Interviewer: The target is a Roadblock/LAMTOR2 domain-containing protein from Cyprinidae: MNEAEKAIKRIQAQKGVEGVIVVNAEGIPIESNLDHQHTLHYTYNFQQLLARTQRMMKDLDPQNEATLLDVQTEKNNILISTAKDYFMIAIKNSREGL

The starting binder is an antibody Fv: VH: QVQLQESGPGLVKPSETLSLTCTVSGFSSFFSEWHWVRQAPGKGLEWLGVIDYNGKATYNTPFTSRLTISVDTSKNQFSLKLSSVTAADTAVYYCARGKLYLFFHWGQGTLVTVSS VL: EIVLTQSPDFQSVTPKEKVTITCRASQSVLKYLHWYQQKPDQSPKLLIKHASKLESGIPSRFSGSGSGTDFTLTINSLEAEDAATYYCQQGGSTHLTFGQGTKLEIK

In silico complex, binder last:
């Protein structure tokens, strides 16, 4: 089991997590528990959002960078977190675990 | 060490249903997707469809009315049924393991001939 | 439906020559373009993933480039064992497709 698979299993064990995508430094999804269409769609859009957010942080505070984005919707939270060589998209039911 | 093995009848009569099984061994099933691909004699590769780890199947457009892909996790098997076959369905059929529509492991292939 | 068109369909080549095979997609597949090698009576084998990443165990004489719609597979110094049919495959949409294949033979 590779490091991305281990990371997904740890995150899936958390309460309310419905989906996880691991995206490498080149913006390519390398692990996902979502269907193919959703994986490609989420990866593309949230990669763009993360990139835009990091550019904004460089303009606002060059000594800083975003490590977590939390997009809260009526149904769920979409968490985008960064790691050394990849980022992760987690879809969490916002009504669980609170 | 992932191994895939196709099995099923090598000869099918026109208008009948082609039925194949792929037996999978030596792997972690987490986040894998299971594909069927065929190759008519002397021709290129043709994707038939996939079933993901959630059991959702997606079929190539020409086959949506004739093709069923299913999985039996208790037997580590997934299956293909193609109805109403004609001579045009004569091909080597491969099962394949993928992630994110990238094929890492292929079965050895099995020739299915559609003939009277 | 994303159509992949390979060029050439067939090429007869001399060992140690550089060989270039192209694959053009009818619409962007970003970097979700992969290359496979198939020798006679064998299953396909993954060579290049995500346009340019060499699969583990594949000789470094193989390389890939491109993104979007135009992709290239290069064999920098052809070896006799490289006689095979090569396919590109896209995974950038709901329906997976293959190119029609490029057959390489040794002169």
């Amino acid at each position: 089991m590779n490091e991305a698979e281990k990371a997904i299993k740890r995150i899936q064990a958390q309460k309310g997590v419905e989906g996880v995508i691991v995206v490498n430094a080149e913006g390519i999804p390398i692990e996902s528990n979502l269907d193919h269409q959703h994986t490609l769609h989420y990866t593309y859009n949230f990669q763009q959002l993360l990139a835009r957010t990091q550019r904004m942080m460089k303009d606002l505070d060059p000594q800083n960078e975003a490590t977590l984005l939390d997009v809260q919707t009526e149904k769920n939270n979409i968490l985008i977190s960064t790691a050394k060589d990849y980022f992760m998209i987690a879809i969490k039911n916002s009504r669980e675990g609170l | 060490q992932v191994q895939l093995q196709e099995s099923g009848p090598g000869l099918v009569k026109p208008s009948e249903t082609l039925s194949l099984t792929c037996t999978v061994s030596g792997f972690s099933s987490f986040f894998s997707e299971w594909h069927w691909v065929r190759q008519a004699p002397g021709k290129g590769l043709e994707w038939l469809g996939v079933i993901d780890y959630n059991g959702k199947a997606t079929y190539n457009t020409p086959f949506t009315s004739r093709l069923t892909i299913s999985v039996d996790t208790s037997k580590n098997q997934f299956s293909l049924k193609l109805s109403s076959v004609t001579a045009a369905d004569t091909a080597v059929y491969y099962c394949a393991r993928g992630k994110l529509y990238l094929f890492f492991h292929w079965g050895q292939g099995t020739l299915v001939t559609v003939s009277s | 439906e994303i159509v992949l068109t390979q060029s050439p369909d067939f090429q007869s080549v001399t060992p140690k020559e550089k060989v270039t095979i192209t694959c053009r997609a009818s619409q962007s597949v970003l970097k979700y373009l992969h290359w496979y090698q198939q020798k006679p009576d064998q299953s396909p084998k993954l060579l290049i993933k995500h346009a340019s990443k060499l699969e583990s165990g594949i000789p470094s004489r193989f390389s890939g480039s491109g993104s979007g719609t135009d992709f290239t597979l290069t064999i920098n110094s052809l070896e006799a064992e490289d006689a095979a049919t090569y396919y590109c495959q896209q995974g950038g949409s709901t329906h997976l497709t293959f190119g029609q294949g490029t057959k390489l033979e040794i002169k």

Where do they meet?

Designer: On the target's stretch from Glu26 to Asp35 and two helices, one bearing Glu5, Ile8 and Lys9, the other His36, Gln37 and Leu40. Binder residues are marked HC or LC, for heavy or light chain, and numbered sequentially along each; unmarked residues are the target's. All structures and outcomes here are a model's predictions, plausible but unverified by experiment.

Interviewer: What comes of HC Leu100→Gln with HC Tyr101→Leu, in CDR-H3?

Designer: The pair is predicted to be very harmful. Originally HC Leu100 rests against Pro29, Ile30 and Thr39, and HC Tyr101 against His36. The variant cannot be placed reliably. Losing nonpolar or aromatic packing may be responsible.

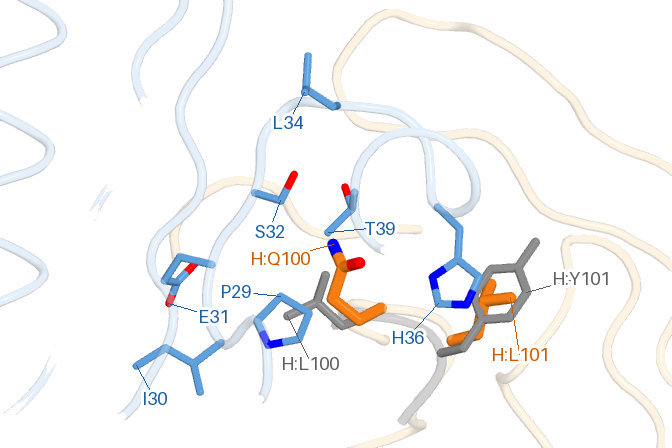
HC Leu100→Gln and HC Tyr101→Leu near Pro29 and His36, with old side chains gray, new ones orange and target residues blue. Each close-up shows one of several predicted models, with close polar atoms joined by dashes; only those that persist from model to model count as bonds in the text.

Interviewer: And HC Phe30→Val with HC Phe31→Leu, in CDR-H1?

Designer: That is predicted to be harmless, but is not kept. The rings together covered Ile8, Lys9, Gln12, Ser32 and Asn33. Now HC Val30 meets Lys9 and HC Leu31 meets Glu5 and Ile8, so smaller groups apparently suffice.

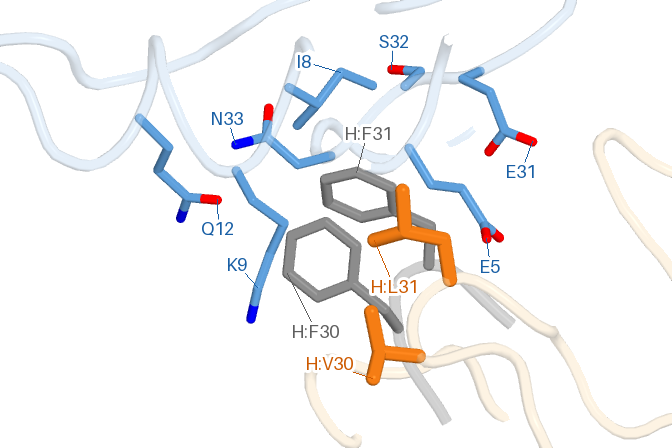
HC Phe30→Val and HC Phe31→Leu beside Glu5, Ile8 and Lys9.

Interviewer: What about LC Tyr32→Lys, in CDR-L1?

Designer: This substitution alone is predicted to be very harmful. The tyrosine lies against Pro29 and Leu40, and with lysine no dependable arrangement emerges. A flexible, charged chain probably replaces a ring poorly on that nonpolar patch.

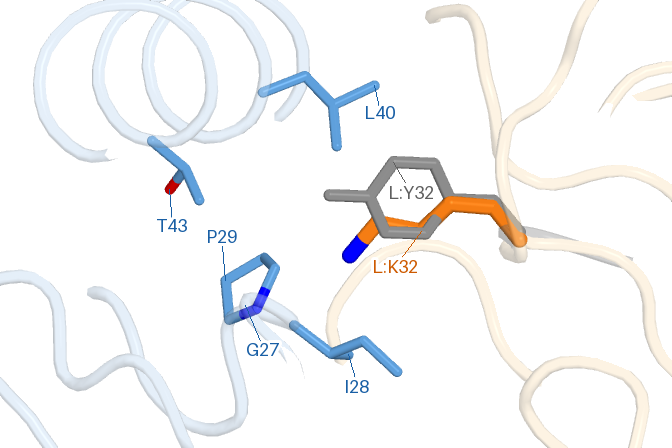
LC Tyr32→Lys, overlaid on the earlier pose, near Pro29 and Leu40.

Interviewer: HC Phe30→Tyr with HC Phe31→Ser?

Designer: Harmless, by the prediction, and the running best stands. HC Tyr30 keeps Lys9 and exchanges Ile8 for Met1, while HC Ser31 trades broad packing for a hydrogen bond to Glu31. New light-chain contacts with Tyr44 and Gln37 may compensate.

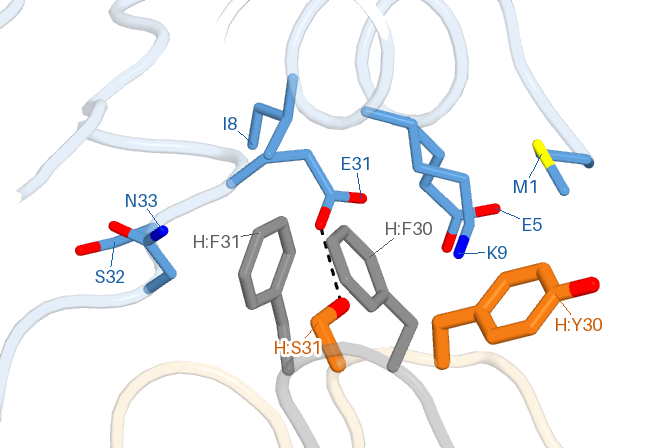
HC Phe30→Tyr and HC Phe31→Ser with Met1, Lys9 and Glu31.

Interviewer: Suppose HC Phe31→Ser comes with HC Asn54→Thr and HC Tyr101→Thr.

Designer: Then the result is predicted to be harmful. These positions supplied packing around Ile8, a hydrogen bond to the Asn33 backbone and a ring against His36. The new geometry is uncertain, but HC Ser31 was tolerated before, casting suspicion on its companions.

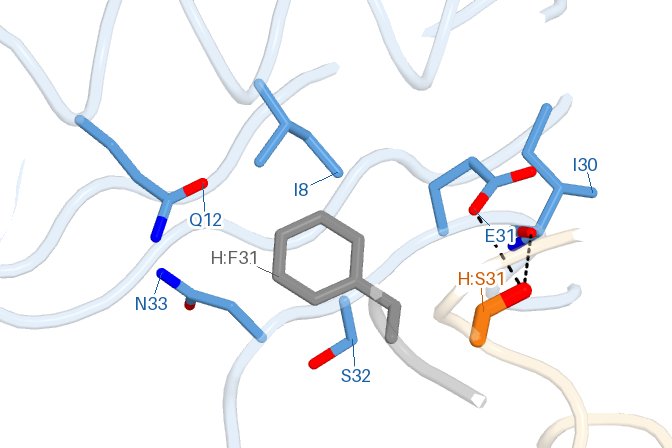
HC Phe31→Ser near Ile8, Gln12 and Asn33.

Interviewer: How do LC His50→Arg and LC Gly91→Tyr fare?

Designer: They are predicted to be very harmful. LC His50, in CDR-L2, touches Ile28, and the LC Gly91 backbone, in CDR-L3, hydrogen-bonds to His36. Larger residues might crowd the site, though there is no trustworthy pose to confirm it.

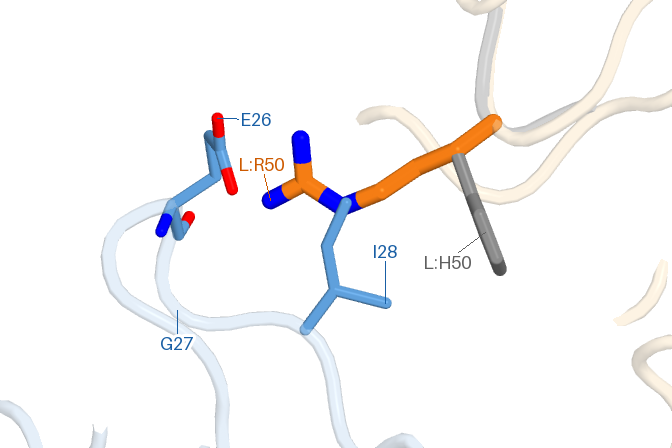
LC His50→Arg, overlaid on the earlier pose, beside Glu26 and Ile28.

Interviewer: What of HC Tyr53→Ser, HC Leu100→Phe and HC Tyr101→Phe?

Designer: This trial is predicted to be harmful. HC Phe100 extends its reach to Glu31 and Ser32, and HC Phe101 retains His36. But HC Ser53 and HC Asn54 let go of Asn33, and HC Lys56 loses its salt bridge to Asp35. Those CDR-H2 losses may outweigh the gains.

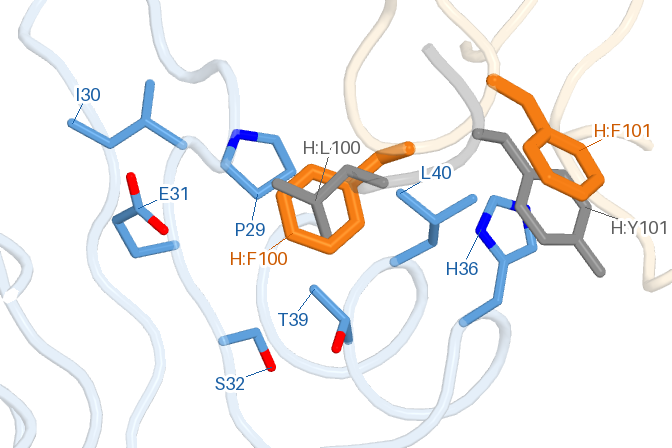
HC Leu100→Phe and HC Tyr101→Phe among Pro29, Glu31 and His36.

Interviewer: And HC Phe31→Tyr alone?

Designer: It is predicted to be harmless, without displacing the running best. The ring stays on Ile8 and Asn33 and gains a hydrogen bond to Gln12, while HC Asn54 loses its bond to Asn33, perhaps an even exchange.

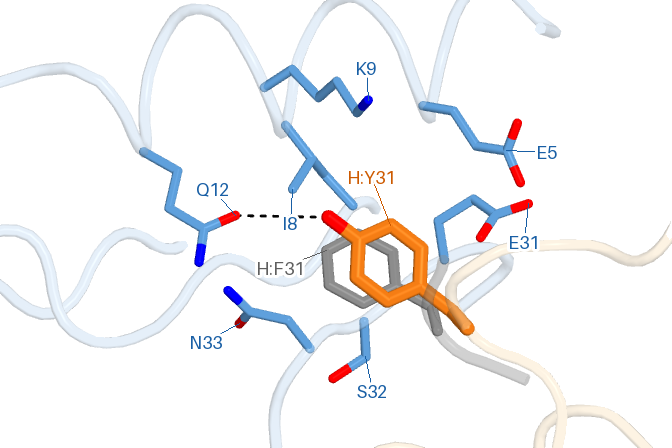
HC Phe31→Tyr beside Ile8, Gln12 and Asn33.

Interviewer: HC Phe31→Ser together with LC Gly91→Tyr?

Designer: The prediction is harmful. LC Tyr91 keeps the backbone bond to His36 and adds packing there and on Leu40. However, HC Ser31 only grazes Glu5 and Glu31, and heavy-chain contacts with Lys9, Asn33 and Thr39 disappear. The added bulk may shift the binder.

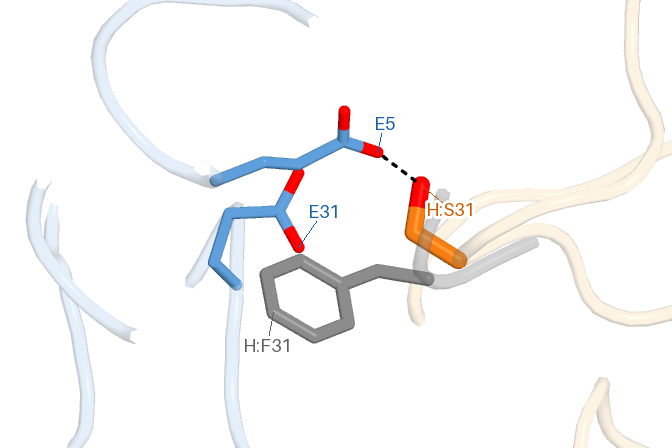
HC Phe31→Ser near Glu5 and Glu31, with the old binder overlaid on the new pose.

Interviewer: What about HC Tyr53→His with LC Thr94→Tyr?

Designer: Together they are predicted to be harmless, and neither is kept. Histidine preserves the packing and hydrogen bond at Asn33, though HC Asn54 loses its own bond. LC Tyr94 settles against Gln37, which threonine only brushed.

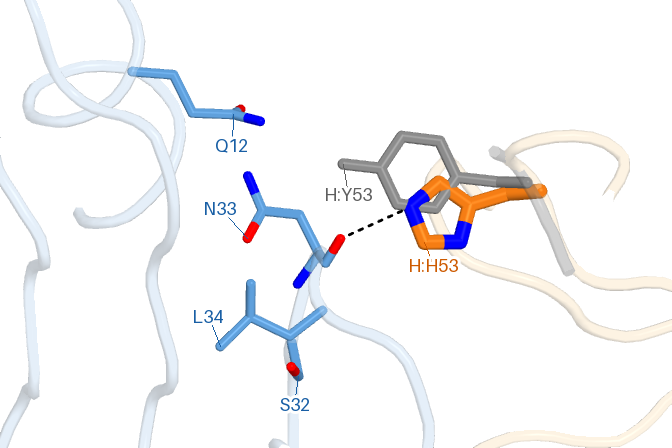
HC Tyr53→His near Ser32, Asn33 and Leu34.

Interviewer: And HC Tyr53→Phe?

Designer: This is predicted to be helpful and becomes the running best. The ring stays against Asn33, although both it and HC Asn54 lose their hydrogen bonds there. The HC Phe30 backbone gains one to Glu5. Possibly the hydroxyl's bond did not repay the cost of shedding water.

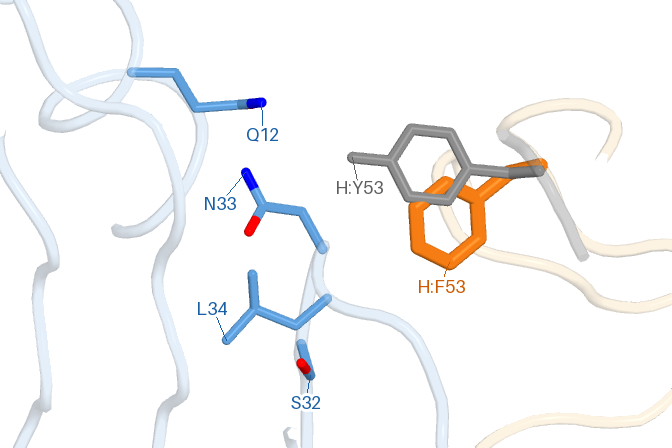
HC Tyr53→Phe near Ser32, Asn33 and Leu34.

Interviewer: From there, HC Leu100→Ser, HC Tyr101→Thr and LC Thr94→Gln?

Designer: The combination is predicted to be very harmful, with no credible placement. LC Thr94 hardly reached Gln37, so the likelier cause is small polar residues replacing the CDR-H3 packing on Pro29, Ile30 and His36.

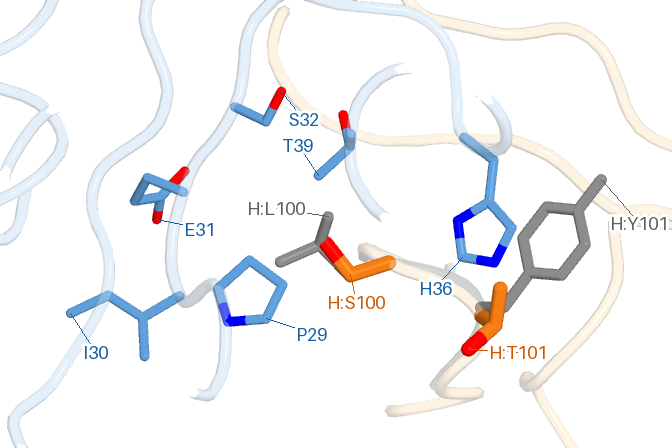
HC Leu100→Ser and HC Tyr101→Thr, overlaid on the earlier pose, near Pro29 and His36.

Interviewer: How about HC Leu100→Val with HC Leu102→Val?

Designer: The pair is predicted to be helpful and is carried forward. HC Val100, still nonpolar, holds Pro29 and Ile30 and swaps Thr39 for Glu31, while CDR-H1 gains packing but loses hydrogen bonds to Glu5. HC position 102 makes no lasting contact either way. Neither substitution can be credited separately.

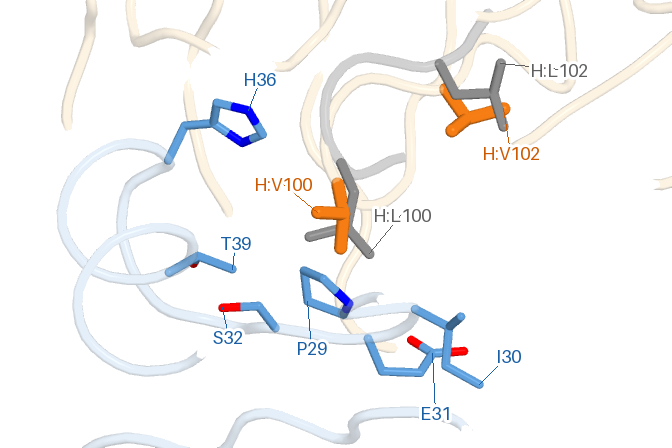
HC Leu100→Val and HC Leu102→Val with Pro29, Ile30 and Glu31.

Interviewer: Then HC Phe30→Leu, HC Val100→Leu and LC Gly91→Ser?

Designer: These are predicted to be helpful, giving a new running best. HC Leu30 retains only Lys9, HC Leu100 matches valine's contacts, and LC Ser91 keeps the backbone bond to His36. The LC Ser93 backbone now also bonds to His36, and LC Thr94 leans on Gln37. A better-seated CDR-L3 may outweigh the reduced CDR-H1 packing.

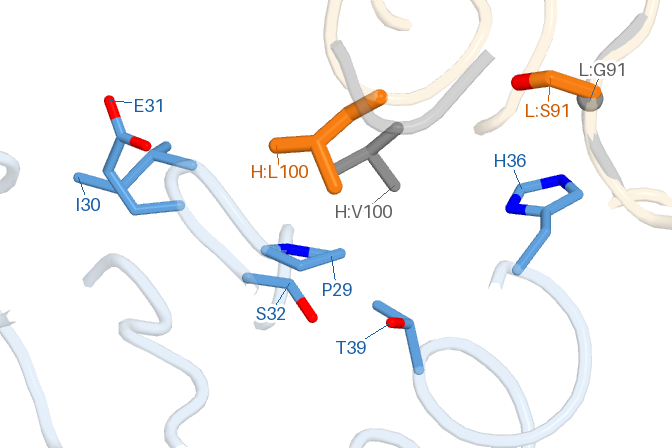
HC Val100→Leu and LC Gly91→Ser with Pro29, Ile30 and His36.

Interviewer: What do HC Ser29→Glu, LC Leu30→Gln and LC Lys31→Leu do?

Designer: They are predicted to be harmless and are not adopted. The first two positions still only skim Glu5 and Tyr44, respectively. LC Leu31 makes firmer nonpolar contact with Ile28, without evident benefit.

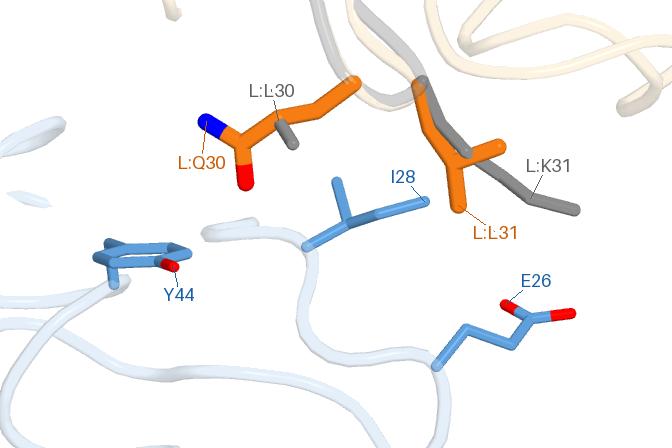
LC Leu30→Gln and LC Lys31→Leu near Ile28 and Tyr44.

Interviewer: And LC Lys31→Leu with HC Ala57→Thr?

Designer: Again predicted to be harmless, leaving the running best unchanged. Leucine rests on Ile28, while HC position 57 stays off the target. Extra packing at this edge seems to add little.

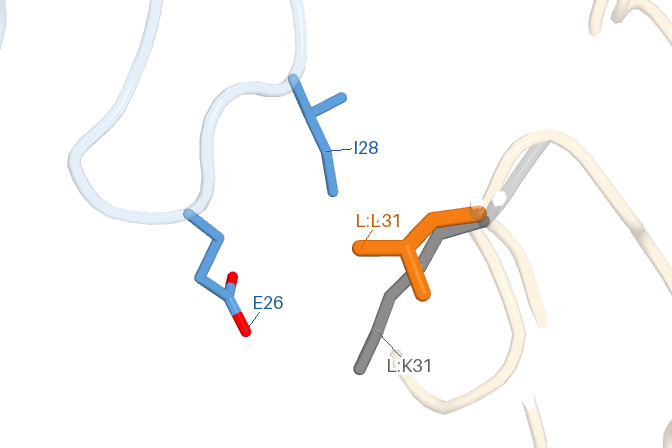
LC Lys31→Leu beside Glu26 and Ile28.

Interviewer: HC Phe53→Tyr, HC Asn54→Met and LC Leu96→Ile?

Designer: That set is predicted to be harmful. Tyrosine regains its bond to the Asn33 backbone, and the other two lose faint contacts with Asn33 and His36. This fits a preference for HC Phe53 without isolating it.

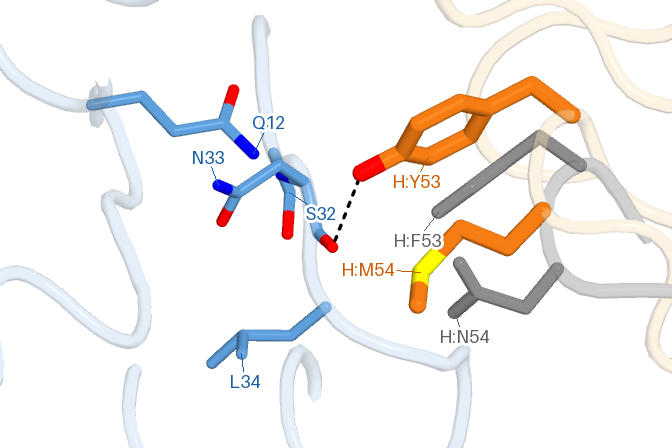
HC Phe53→Tyr and HC Asn54→Met around Asn33.

Interviewer: What about HC Leu30→Phe, HC Phe53→Tyr and LC Ser91→Gly?

Designer: These reversions are predicted to be harmful. HC Phe30 recovers Ile8, HC Tyr53 stays on Asn33, and LC Gly91 still bonds to His36. Yet LC Ser93 loses His36 and LC Thr94 loses Gln37, again suggesting that CDR-L3 seating matters.

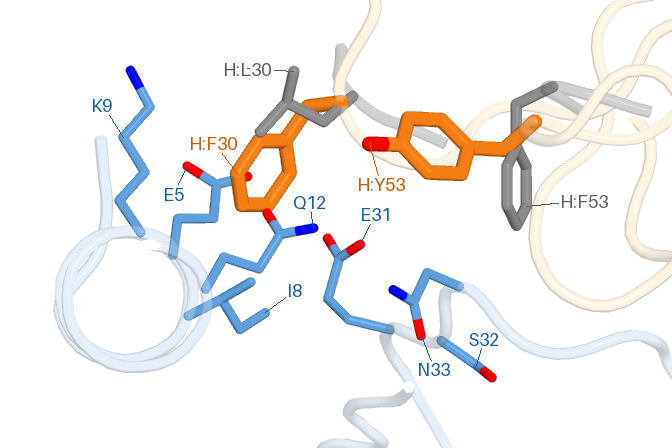
HC Leu30→Phe and HC Phe53→Tyr with Ile8, Lys9 and Asn33.

Interviewer: Which design is best overall?

Designer: The one carrying HC Phe30→Leu, HC Tyr53→Phe, HC Leu102→Val and LC Gly91→Ser. It is predicted to be far better than the start, with a confidently modelled interface: VH: QVQLQESGPGLVKPSETLSLTCTVSGFSSLFSEWHWVRQAPGKGLEWLGVIDFNGKATYNTPFTSRLTISVDTSKNQFSLKLSSVTAADTAVYYCARGKLYVFFHWGQGTLVTVSS VL: EIVLTQSPDFQSVTPKEKVTITCRASQSVLKYLHWYQQKPDQSPKLLIKHASKLESGIPSRFSGSGSGTDFTLTINSLEAEDAATYYCQQSGSTHLTFGQGTKLEIK

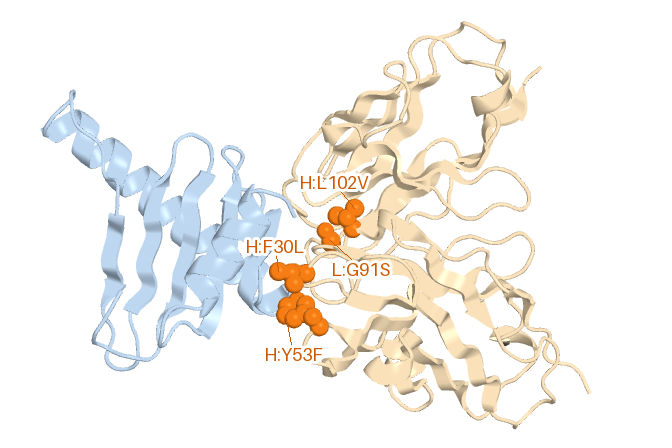
The whole final complex, target pale blue and binder pale orange, with side chains that differ from the start as orange spheres.

Interviewer: So what does this target want from a binder?

Designer: The predictions favor a nonpolar and aromatic center: leucine or valine at HC position 100 against Pro29 and Ile30, HC Tyr101 against His36, and LC Tyr32 over Pro29 and Leu40. They prefer HC Phe53 on Asn33 to a hydrogen-bonding ring, and a small residue such as serine at LC position 91, with the CDR-L3 backbone bonding to His36. Around these, LC His50 covers Ile28, while HC Lys99 and LC Lys53 form salt bridges with Glu31 and Glu26, though none of the three is tested alone. HC positions 30 and 31 are more forgiving.

The predictions argue against lysine at LC position 32 and, from combined substitutions only, against polar residues at HC position 100, losing the rings at HC positions 53 and 101, and bulk at LC position 91. More contacts alone do not reliably make a better design.